# Fitting an antibody to ribosomal protein bS6

The target, small ribosomal subunit protein bS6 from Hippea: MRYYELLYIVRPTMGEDELKAFIEGVAERIKAEGGEILKNEVWQKRSLAYPIKKFKQGYYILVHYKSEADTPKRIEEFLRLKEDVLRFITTYMLKKDIKVYENKKEEDGKSE

The starting antibody Fv: VH: EVQLVESGGGLVQPGGSLRLSCAASGFPIRYFGMSWVRQAPGKGLEWVSVIEDSGSTSYADSVKGRFTISRHNSKNTLYLQMNSLRAEDTAVYYCARSVISLWVWGQGTTVTVSS VL: DIVMTQSPSFLSASVGDRVTITCRASQGIGTNSLAWYQQKPGKAPKLLIYAASRLESGVPSRFSGSGSGTEFTLTISSLQPEDFATYYCQQSSYGSPTTFGQGTKLEIK

Modelled complex:
Amino acid sequence: MRYYELLYIVRPTMGEDELKAFIEGVAERIKAEGGEILKNEVWQKRSLAYPIKKFKQGYYILVHYKSEADTPKRIEEFLRLKEDVLRFITTYMLKKDIKVYENKKEEDGKSE
Amino acid sequence: EVQLVESGGGLVQPGGSLRLSCAASGFPIRYFGMSWVRQAPGKGLEWVSVIEDSGSTSYADSVKGRFTISRHNSKNTLYLQMNSLRAEDTAVYYCARSVISLWVWGQGTTVTVSS
Amino acid sequence: DIVMTQSPSFLSASVGDRVTITCRASQGIGTNSLAWYQQKPGKAPKLLIYAASRLESGVPSRFSGSGSGTEFTLTISSLQPEDFATYYCQQSSYGSPTTFGQGTKLEIK
């Protein structure tokens, strides 16, 4: 099990309800591939460094998850097929962020 | 929060037709695979059909050519059109949000095909 | 189609027993494709385990799943009165129709 950061960009023309549904769909797919979701949020709507599919902006979605090593490849294969997804990248999560989630897990384990 | 409610079951004669509905709440069906599964009285579970988020459909051989899965995204409703019904189609029909092995099920609607 | 064969078909056990149910696939499947269900008479199937070993929310920790390739197991570590039911495995591999095992009826001894 390792900690991953997924940053993906969706086209800016998605409505608010559609965007919420889309990001939940991606999170459910990560869970179905054996991942544990730690964070799943719209980070911001931003201009792109260059146009992608003629869009100059996109919604940036940040996902933190924990999984086996083959999960990220499967999730990226899934994202590659989605018309609404402009770009994605998965990286190893930074140690400082890992500590935040491990501290939260310790607190939840002590809850009574 | 996520709920699936099937309806449209009932008694129908062999050769007849019936349309099942599955009203989804708590999520929009457009972004998910949606399946129908049936269970004949006293028998096991049998997958019937799926419609993927892409719109691609697949059917079990036992219903191919007779049943049609469809959806209405703005009504958030999944459908199963059942034509040329046979006695062996008698079952409880479940709809499900089907994401690989992570499924959410409805409570089922009963279809009885009998003279 | 991928055939799922459960063993045993019937199981008689007492409260407190450890029970194991096996599901064998006719060909190798991914661990992400395997789920276990509990079903009581007149009720919809209840998801217990997905992705072979992931416990569904609200399912007691006495349930666990394991396995890979062609052989998968569901284990109940200490049987409770509410666990007497029929159990099904399911595979949902890409490119193949979803299929279920024939079921295992767990009865009180």

The site centres on a helical stretch of the target, E18 to E33, where the small residues A21, G25 and A32 lie among charged side chains. Heavy-chain loops CDR-H1 and CDR-H3 cover most of it, heavy-chain D53 forms a salt bridge with target K82, and the light chain meets the E33 end.

All structures and binding effects here come from computation, not measurement. Residues are numbered sequentially along each chain. Every variant is built from and compared with the reference, the best design so far.

## 1. Heavy-chain L102D + light-chain N32Y + R54S

Q: Heavy-chain L102 rests against target K31 and A32. Light-chain N32 hydrogen-bonds to target E33, while light-chain R54 grazes the target's G34 region. What happens when all three change?

A: The variant is predicted to impair binding severely, and no reliable pose emerges. Replacing a packed leucine with a charge may be costly, though the other substitutions could contribute.

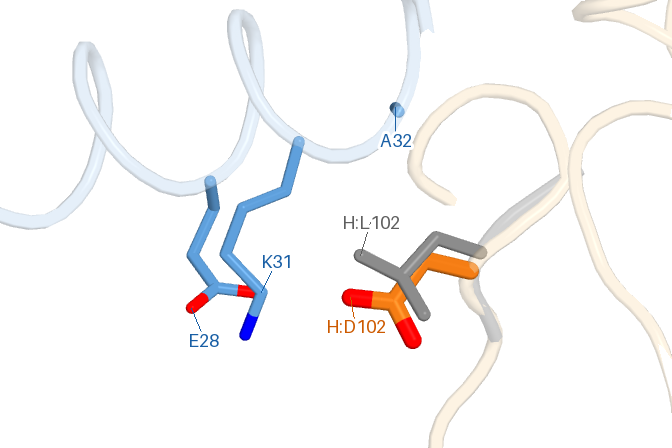
Heavy-chain L102D overlaid on the reference pose near target E28, K31 and A32, with the old side chain gray, the new one orange and target residues blue. Here and below, any dashes link polar atoms that lie close in one sampled model; some don't hold up in repeat predictions, and the text doesn't count them.

## 2. Heavy-chain L102A + light-chain R54Y

Q: What if the same CDR-H3 leucine shrinks to alanine, and the CDR-L2 arginine near target G34 becomes tyrosine?

A: Expected affinity drops sharply, again without a dependable pose. Alanine adds no charge, so lost leucine bulk is a plausible common cause, but both variants also remove light-chain R54.

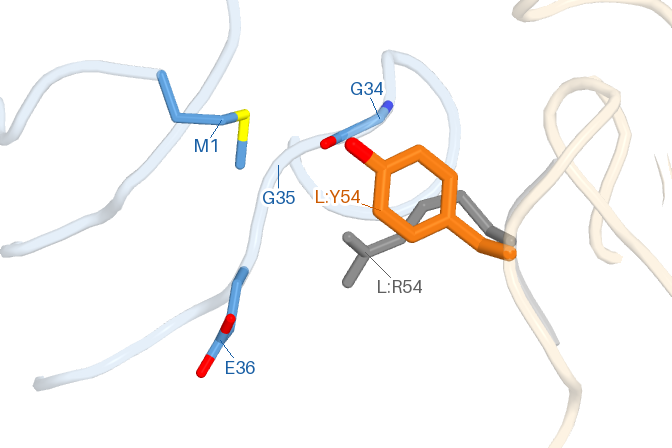
Light-chain R54Y overlaid on the reference pose beside target M1, G34, G35 and E36.

## 3. Heavy-chain Y31F + light-chain R54F

Q: Heavy-chain Y31 in CDR-H1 covers target E18, A21 and F22. How does phenylalanine fare there and at the loosely engaged light-chain R54?

A: The pair is predicted to improve binding and becomes the reference. Heavy-chain F31 keeps the same partners, suggesting the hydroxyl is dispensable. Light-chain F54 settles against target G34, whose lack of a side chain may let a ring approach, and heavy-chain R30 now touches target E18.

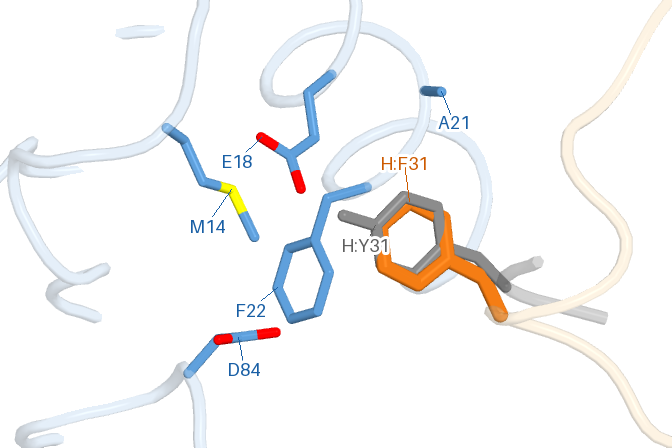
Heavy-chain Y31F among target M14, E18, A21, F22 and D84.

## 4. Heavy-chain P28S + R30K

Q: In CDR-H1, P28 contacts target A21, and R30 lies against target E18 in a salt bridge. What do serine and lysine do?

A: They are expected to enhance affinity, and both carry forward. Lysine keeps the salt bridge, while serine only brushes A21. Heavy-chain R97 gains packing against target E28, as does light-chain Y50 against target A32, so the antibody may be settling differently.

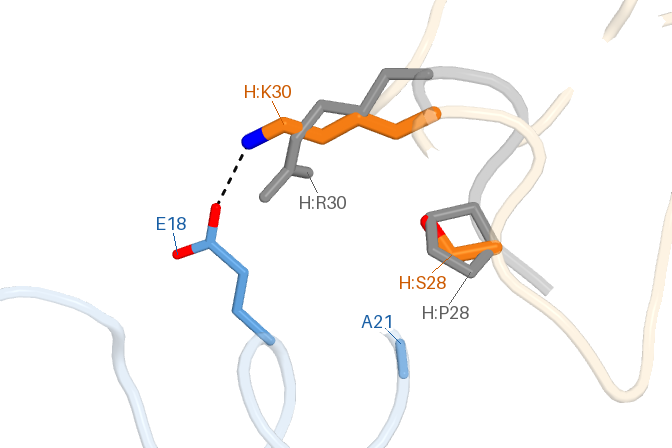
Heavy-chain P28S + R30K with target E18 and A21.

## 5. Light-chain G30R + F54K + Y94W

Q: Light-chain G30 and Y94 make no lasting target contact, and F54 leans on target G34. What comes of two positive charges and a larger ring?

A: This combination is predicted to impair binding. The arginine lies against target R74, the lysine still touches G34, and the tryptophan finds no partner. Light-chain Y50 loses target K31 and A32. Repulsion between the arginines may contribute.

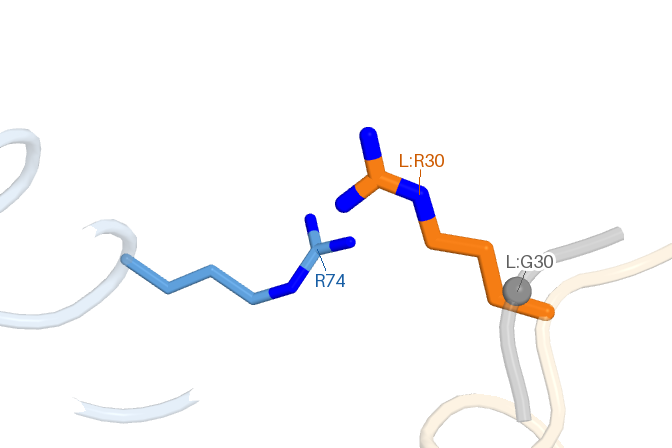
Light-chain G30R next to target R74.

## 6. Light-chain N32P + Y94W

Q: N32 in CDR-L1 hydrogen-bonds to target E33, whereas Y94 in CDR-L3 has no steady partner. How do proline and tryptophan compare?

A: A large loss of affinity is expected, and the antibody cannot be placed with confidence. Proline cannot donate that hydrogen bond, which may matter when nothing replaces it.

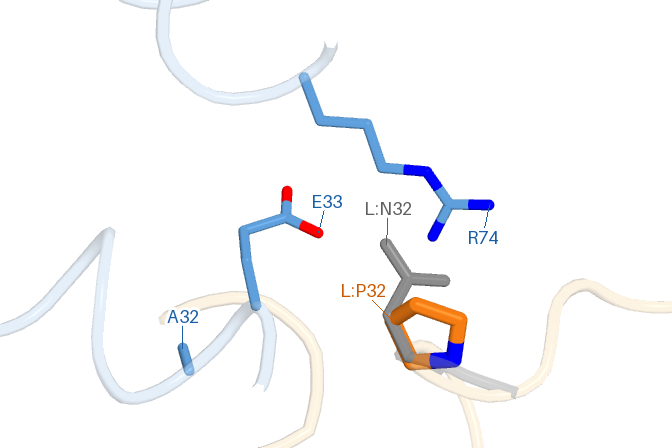
Light-chain N32P near target A32, E33 and R74.

## 7. Heavy-chain F31Y + F32L + R97S

Q: Heavy-chain F31 covers target E18, A21 and F22, its neighbour F32 lies over target G25 and E28, and heavy-chain R97 forms a salt bridge with E28. What follows from replacing all three?

A: Predicted binding is badly impaired, with no trustworthy pose. The missing salt bridge is a reasonable suspect, since the tyrosine and leucine each allow a pose in other designs.

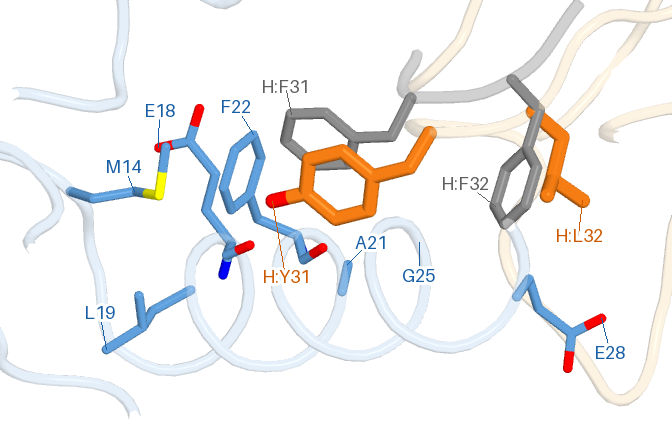
Heavy-chain F31Y + F32L overlaid on the reference pose near target E18, A21, F22, G25 and E28.

## 8. Heavy-chain S98G + light-chain N32P

Q: Heavy-chain S98 has no stable target contact. What if it becomes glycine while proline replaces light-chain N32, the partner of target E33?

A: This is expected to reduce affinity greatly, and the pose is uncertain. E33 again has no replacement partner, and glycine may also loosen CDR-H3.

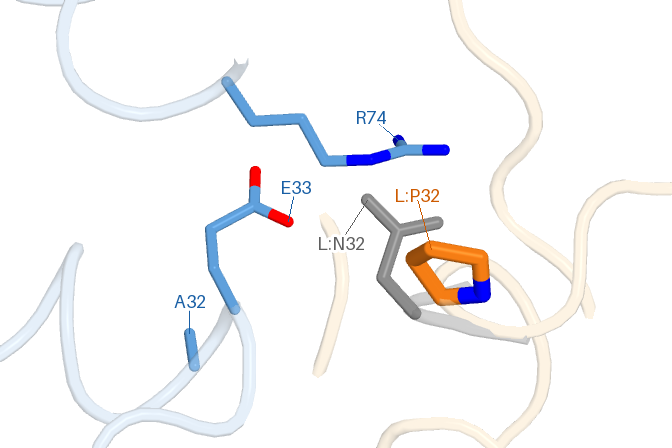
Light-chain N32P overlaid on the reference pose with target A32, E33 and R74.

## 9. Heavy-chain F32L + L102F + light-chain E56Q

Q: Heavy-chain F32 touches target G25 and E28, heavy-chain L102 touches target K31 and A32, and light-chain E56 skims K31. What does swapping the hydrophobic residues and neutralizing the glutamate do?

A: It is predicted to impair binding. The new leucine keeps both partners, but the phenylalanine holds only A32 and the glutamine loses touch. Light-chain Y50 also leaves K31 and A32. Poorer coverage of target K31 may be responsible.

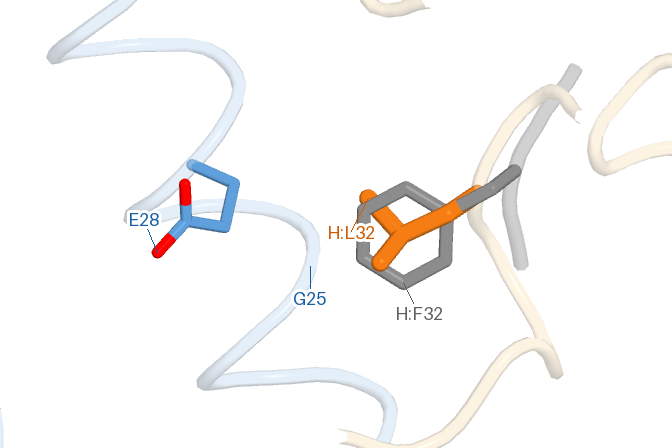
Heavy-chain F32L over target G25 and E28.

## 10. Heavy-chain I100L + L102R

Q: These CDR-H3 residues flank target A32, with I100 also meeting target R29 and E33, and L102 meeting target K31. How do leucine and arginine fare?

A: Expected affinity falls steeply, and no convincing pose remains. Arginine would bring positive charge near K31, and leucine branches differently from isoleucine. Either could disturb the fit.

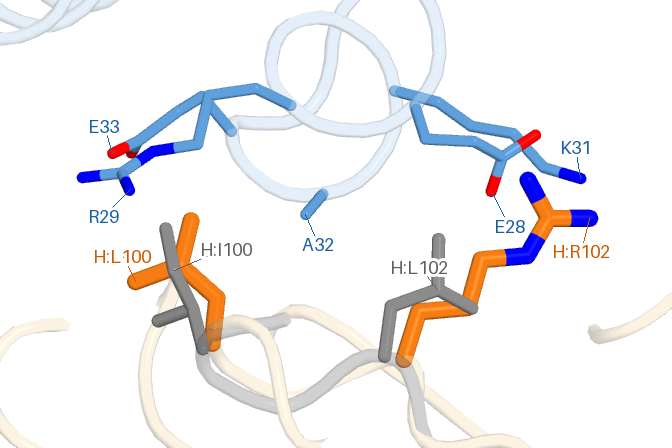
Heavy-chain I100L + L102R overlaid on the reference pose near target E28, R29, K31, A32 and E33.

## 11. Light-chain G30R + N32P + F54K

Q: In the light chain, G30 has no steady contact, N32 bonds to target E33, and F54 touches target G34. What happens when these previously tried substitutions meet?

A: Together they are predicted to improve binding, giving a new reference. The arginine forms a salt bridge with E33 despite lying against target R74, the proline packs against E33, and the lysine hydrogen-bonds to the G34 backbone. Heavy-chain L102 gains target E28, although light-chain Y50 loses target K31 and A32.

The substitutions seem to depend on each other. Arginine may supply the polar partner that proline removes, while proline may shape CDR-L1 so that arginine reaches E33.

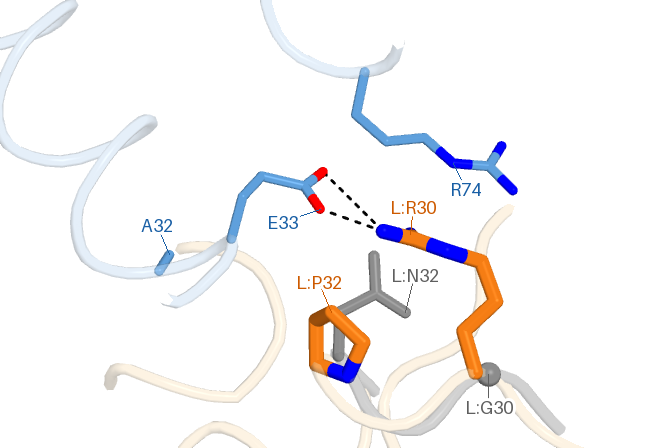
Light-chain G30R + N32P with target A32, E33 and R74.

## 12. Heavy-chain V99Y + light-chain Y94W

Q: Heavy-chain V99 nestles against target E28, R29 and A32, and light-chain Y94 remains unengaged. What does enlarging both do?

A: The variant is expected to reduce affinity substantially. The tyrosine reaches target F78 and bonds to the target G25 backbone, but gives up A32. Heavy-chain R97 and L102 stop packing against E28, and light-chain K54 loses its hydrogen bond. The extra bulk may displace neighbouring contacts.

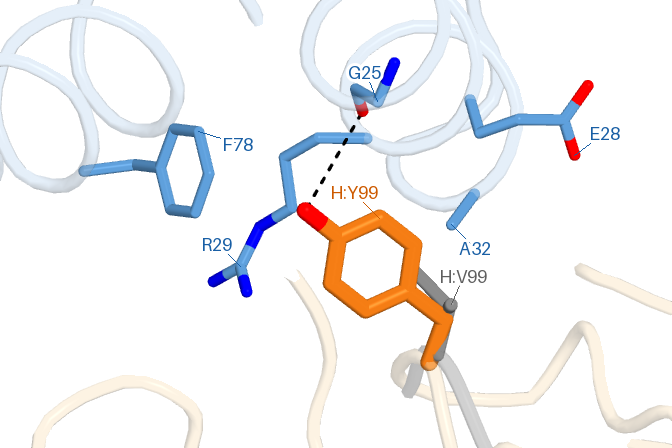
Heavy-chain V99Y among target G25, E28, R29, A32 and F78.

## 13. Heavy-chain I100V + light-chain Y94W

Q: Heavy-chain I100 spans target R29, A32 and E33. What if it loses a carbon while the noncontacting light-chain Y94 becomes tryptophan?

A: The pair is predicted to impair binding. Valine no longer reaches E33, heavy-chain V99 and L102 lose target E28, and light-chain K54 loses its hydrogen bond. Valine may be too short, though the tryptophan could share the blame.

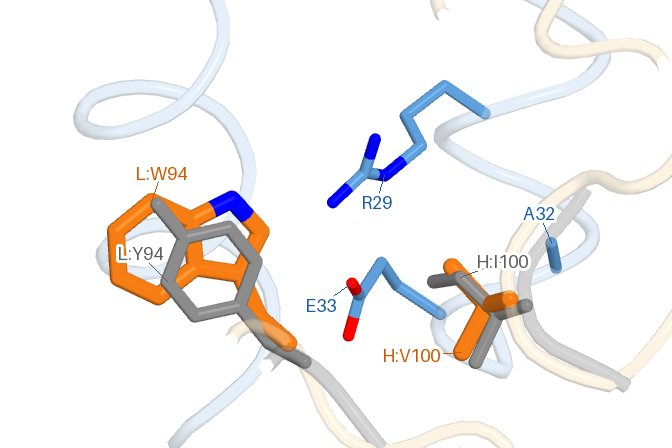
Heavy-chain I100V + light-chain Y94W with target R29, A32 and E33.

## 14. Light-chain Y94W + T98S

Q: Neither of these CDR-L3 residues steadily touches the target. Does changing them matter?

A: It is expected to reduce affinity. Neither new residue engages the target, yet heavy-chain V99 and L102 lose target E28. Direct contacts do not explain this, so the effect may pass between loops.

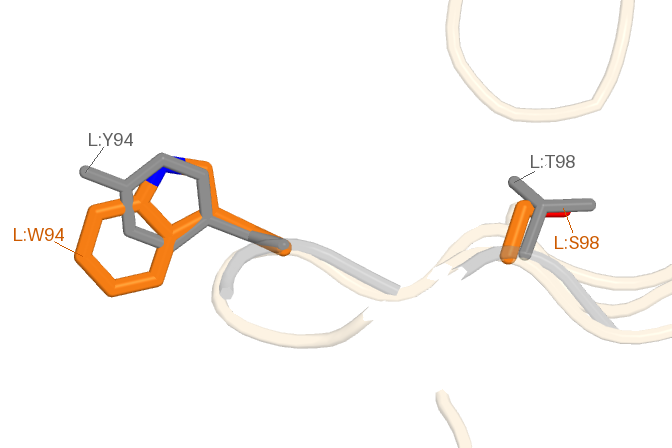
Light-chain Y94W + T98S, with no target residue close enough to draw.

## 15. Heavy-chain F31W + F32Y + light-chain R30Y

Q: Heavy-chain F31 and F32 line the target helix from E18 to E28, and light-chain R30 pairs with target E33 beside R74. How do tryptophan and two tyrosines fare?

A: They are predicted to impair binding strongly. The tryptophan adds target M14, heavy-chain Y32 keeps its predecessor's partners, and light-chain Y30 hydrogen-bonds to E33 and R74. However, the E33 salt bridge disappears, and heavy-chain R97, V99 and L102 stop packing against E28. The larger rings may shift CDR-H3.

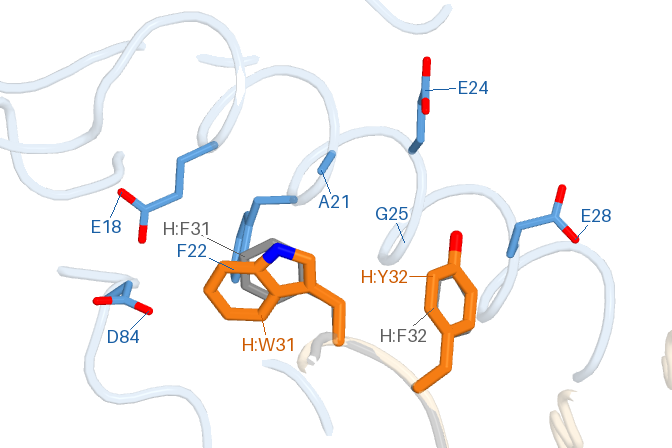
Heavy-chain F31W + F32Y along target E18, A21, F22, G25 and E28.

## What this target wants

The best design is variant 11, predicted to bind far better than the start: VH: EVQLVESGGGLVQPGGSLRLSCAASGFSIKFFGMSWVRQAPGKGLEWVSVIEDSGSTSYADSVKGRFTISRHNSKNTLYLQMNSLRAEDTAVYYCARSVISLWVWGQGTTVTVSS VL: DIVMTQSPSFLSASVGDRVTITCRASQGIRTPSLAWYQQKPGKAPKLLIYAASKLESGVPSRFSGSGSGTEFTLTISSLQPEDFATYYCQQSSYGSPTTFGQGTKLEIK

It carries heavy-chain P28S + R30K + Y31F and light-chain G30R + N32P + R54K.

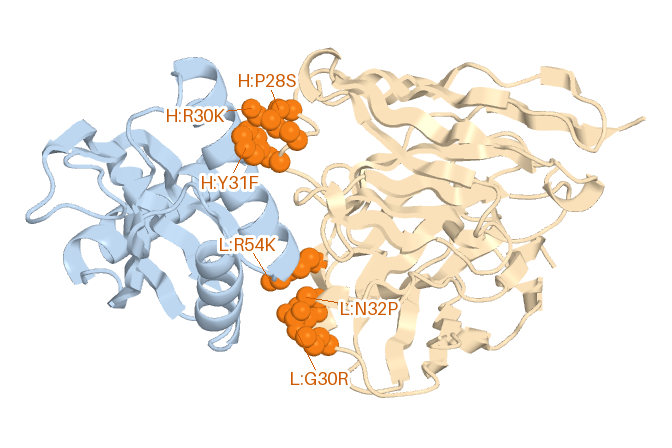
The final complex, with the target pale blue, the antibody pale orange and side chains that differ from the start as orange spheres.

The predictions favor an aliphatic core of heavy-chain V99, I100 and L102 around target A32, with heavy-chain F31 and F32 over target A21 and G25. Complementary charges surround it: heavy-chain K30, D53 and R97 pair with target E18, K82 and E28. Light-chain R30, P32 and K54 are favored as a set, engaging target E33 and the G34 backbone.

They disfavor variants that resize or charge the core, remove heavy-chain R97, or leave target E33 without a polar partner. Light-chain Y94W appears only in variants predicted to bind less well, although it is never tested alone. New contacts from larger rings do not seem worth losing the CDR-H3 packing around target E28.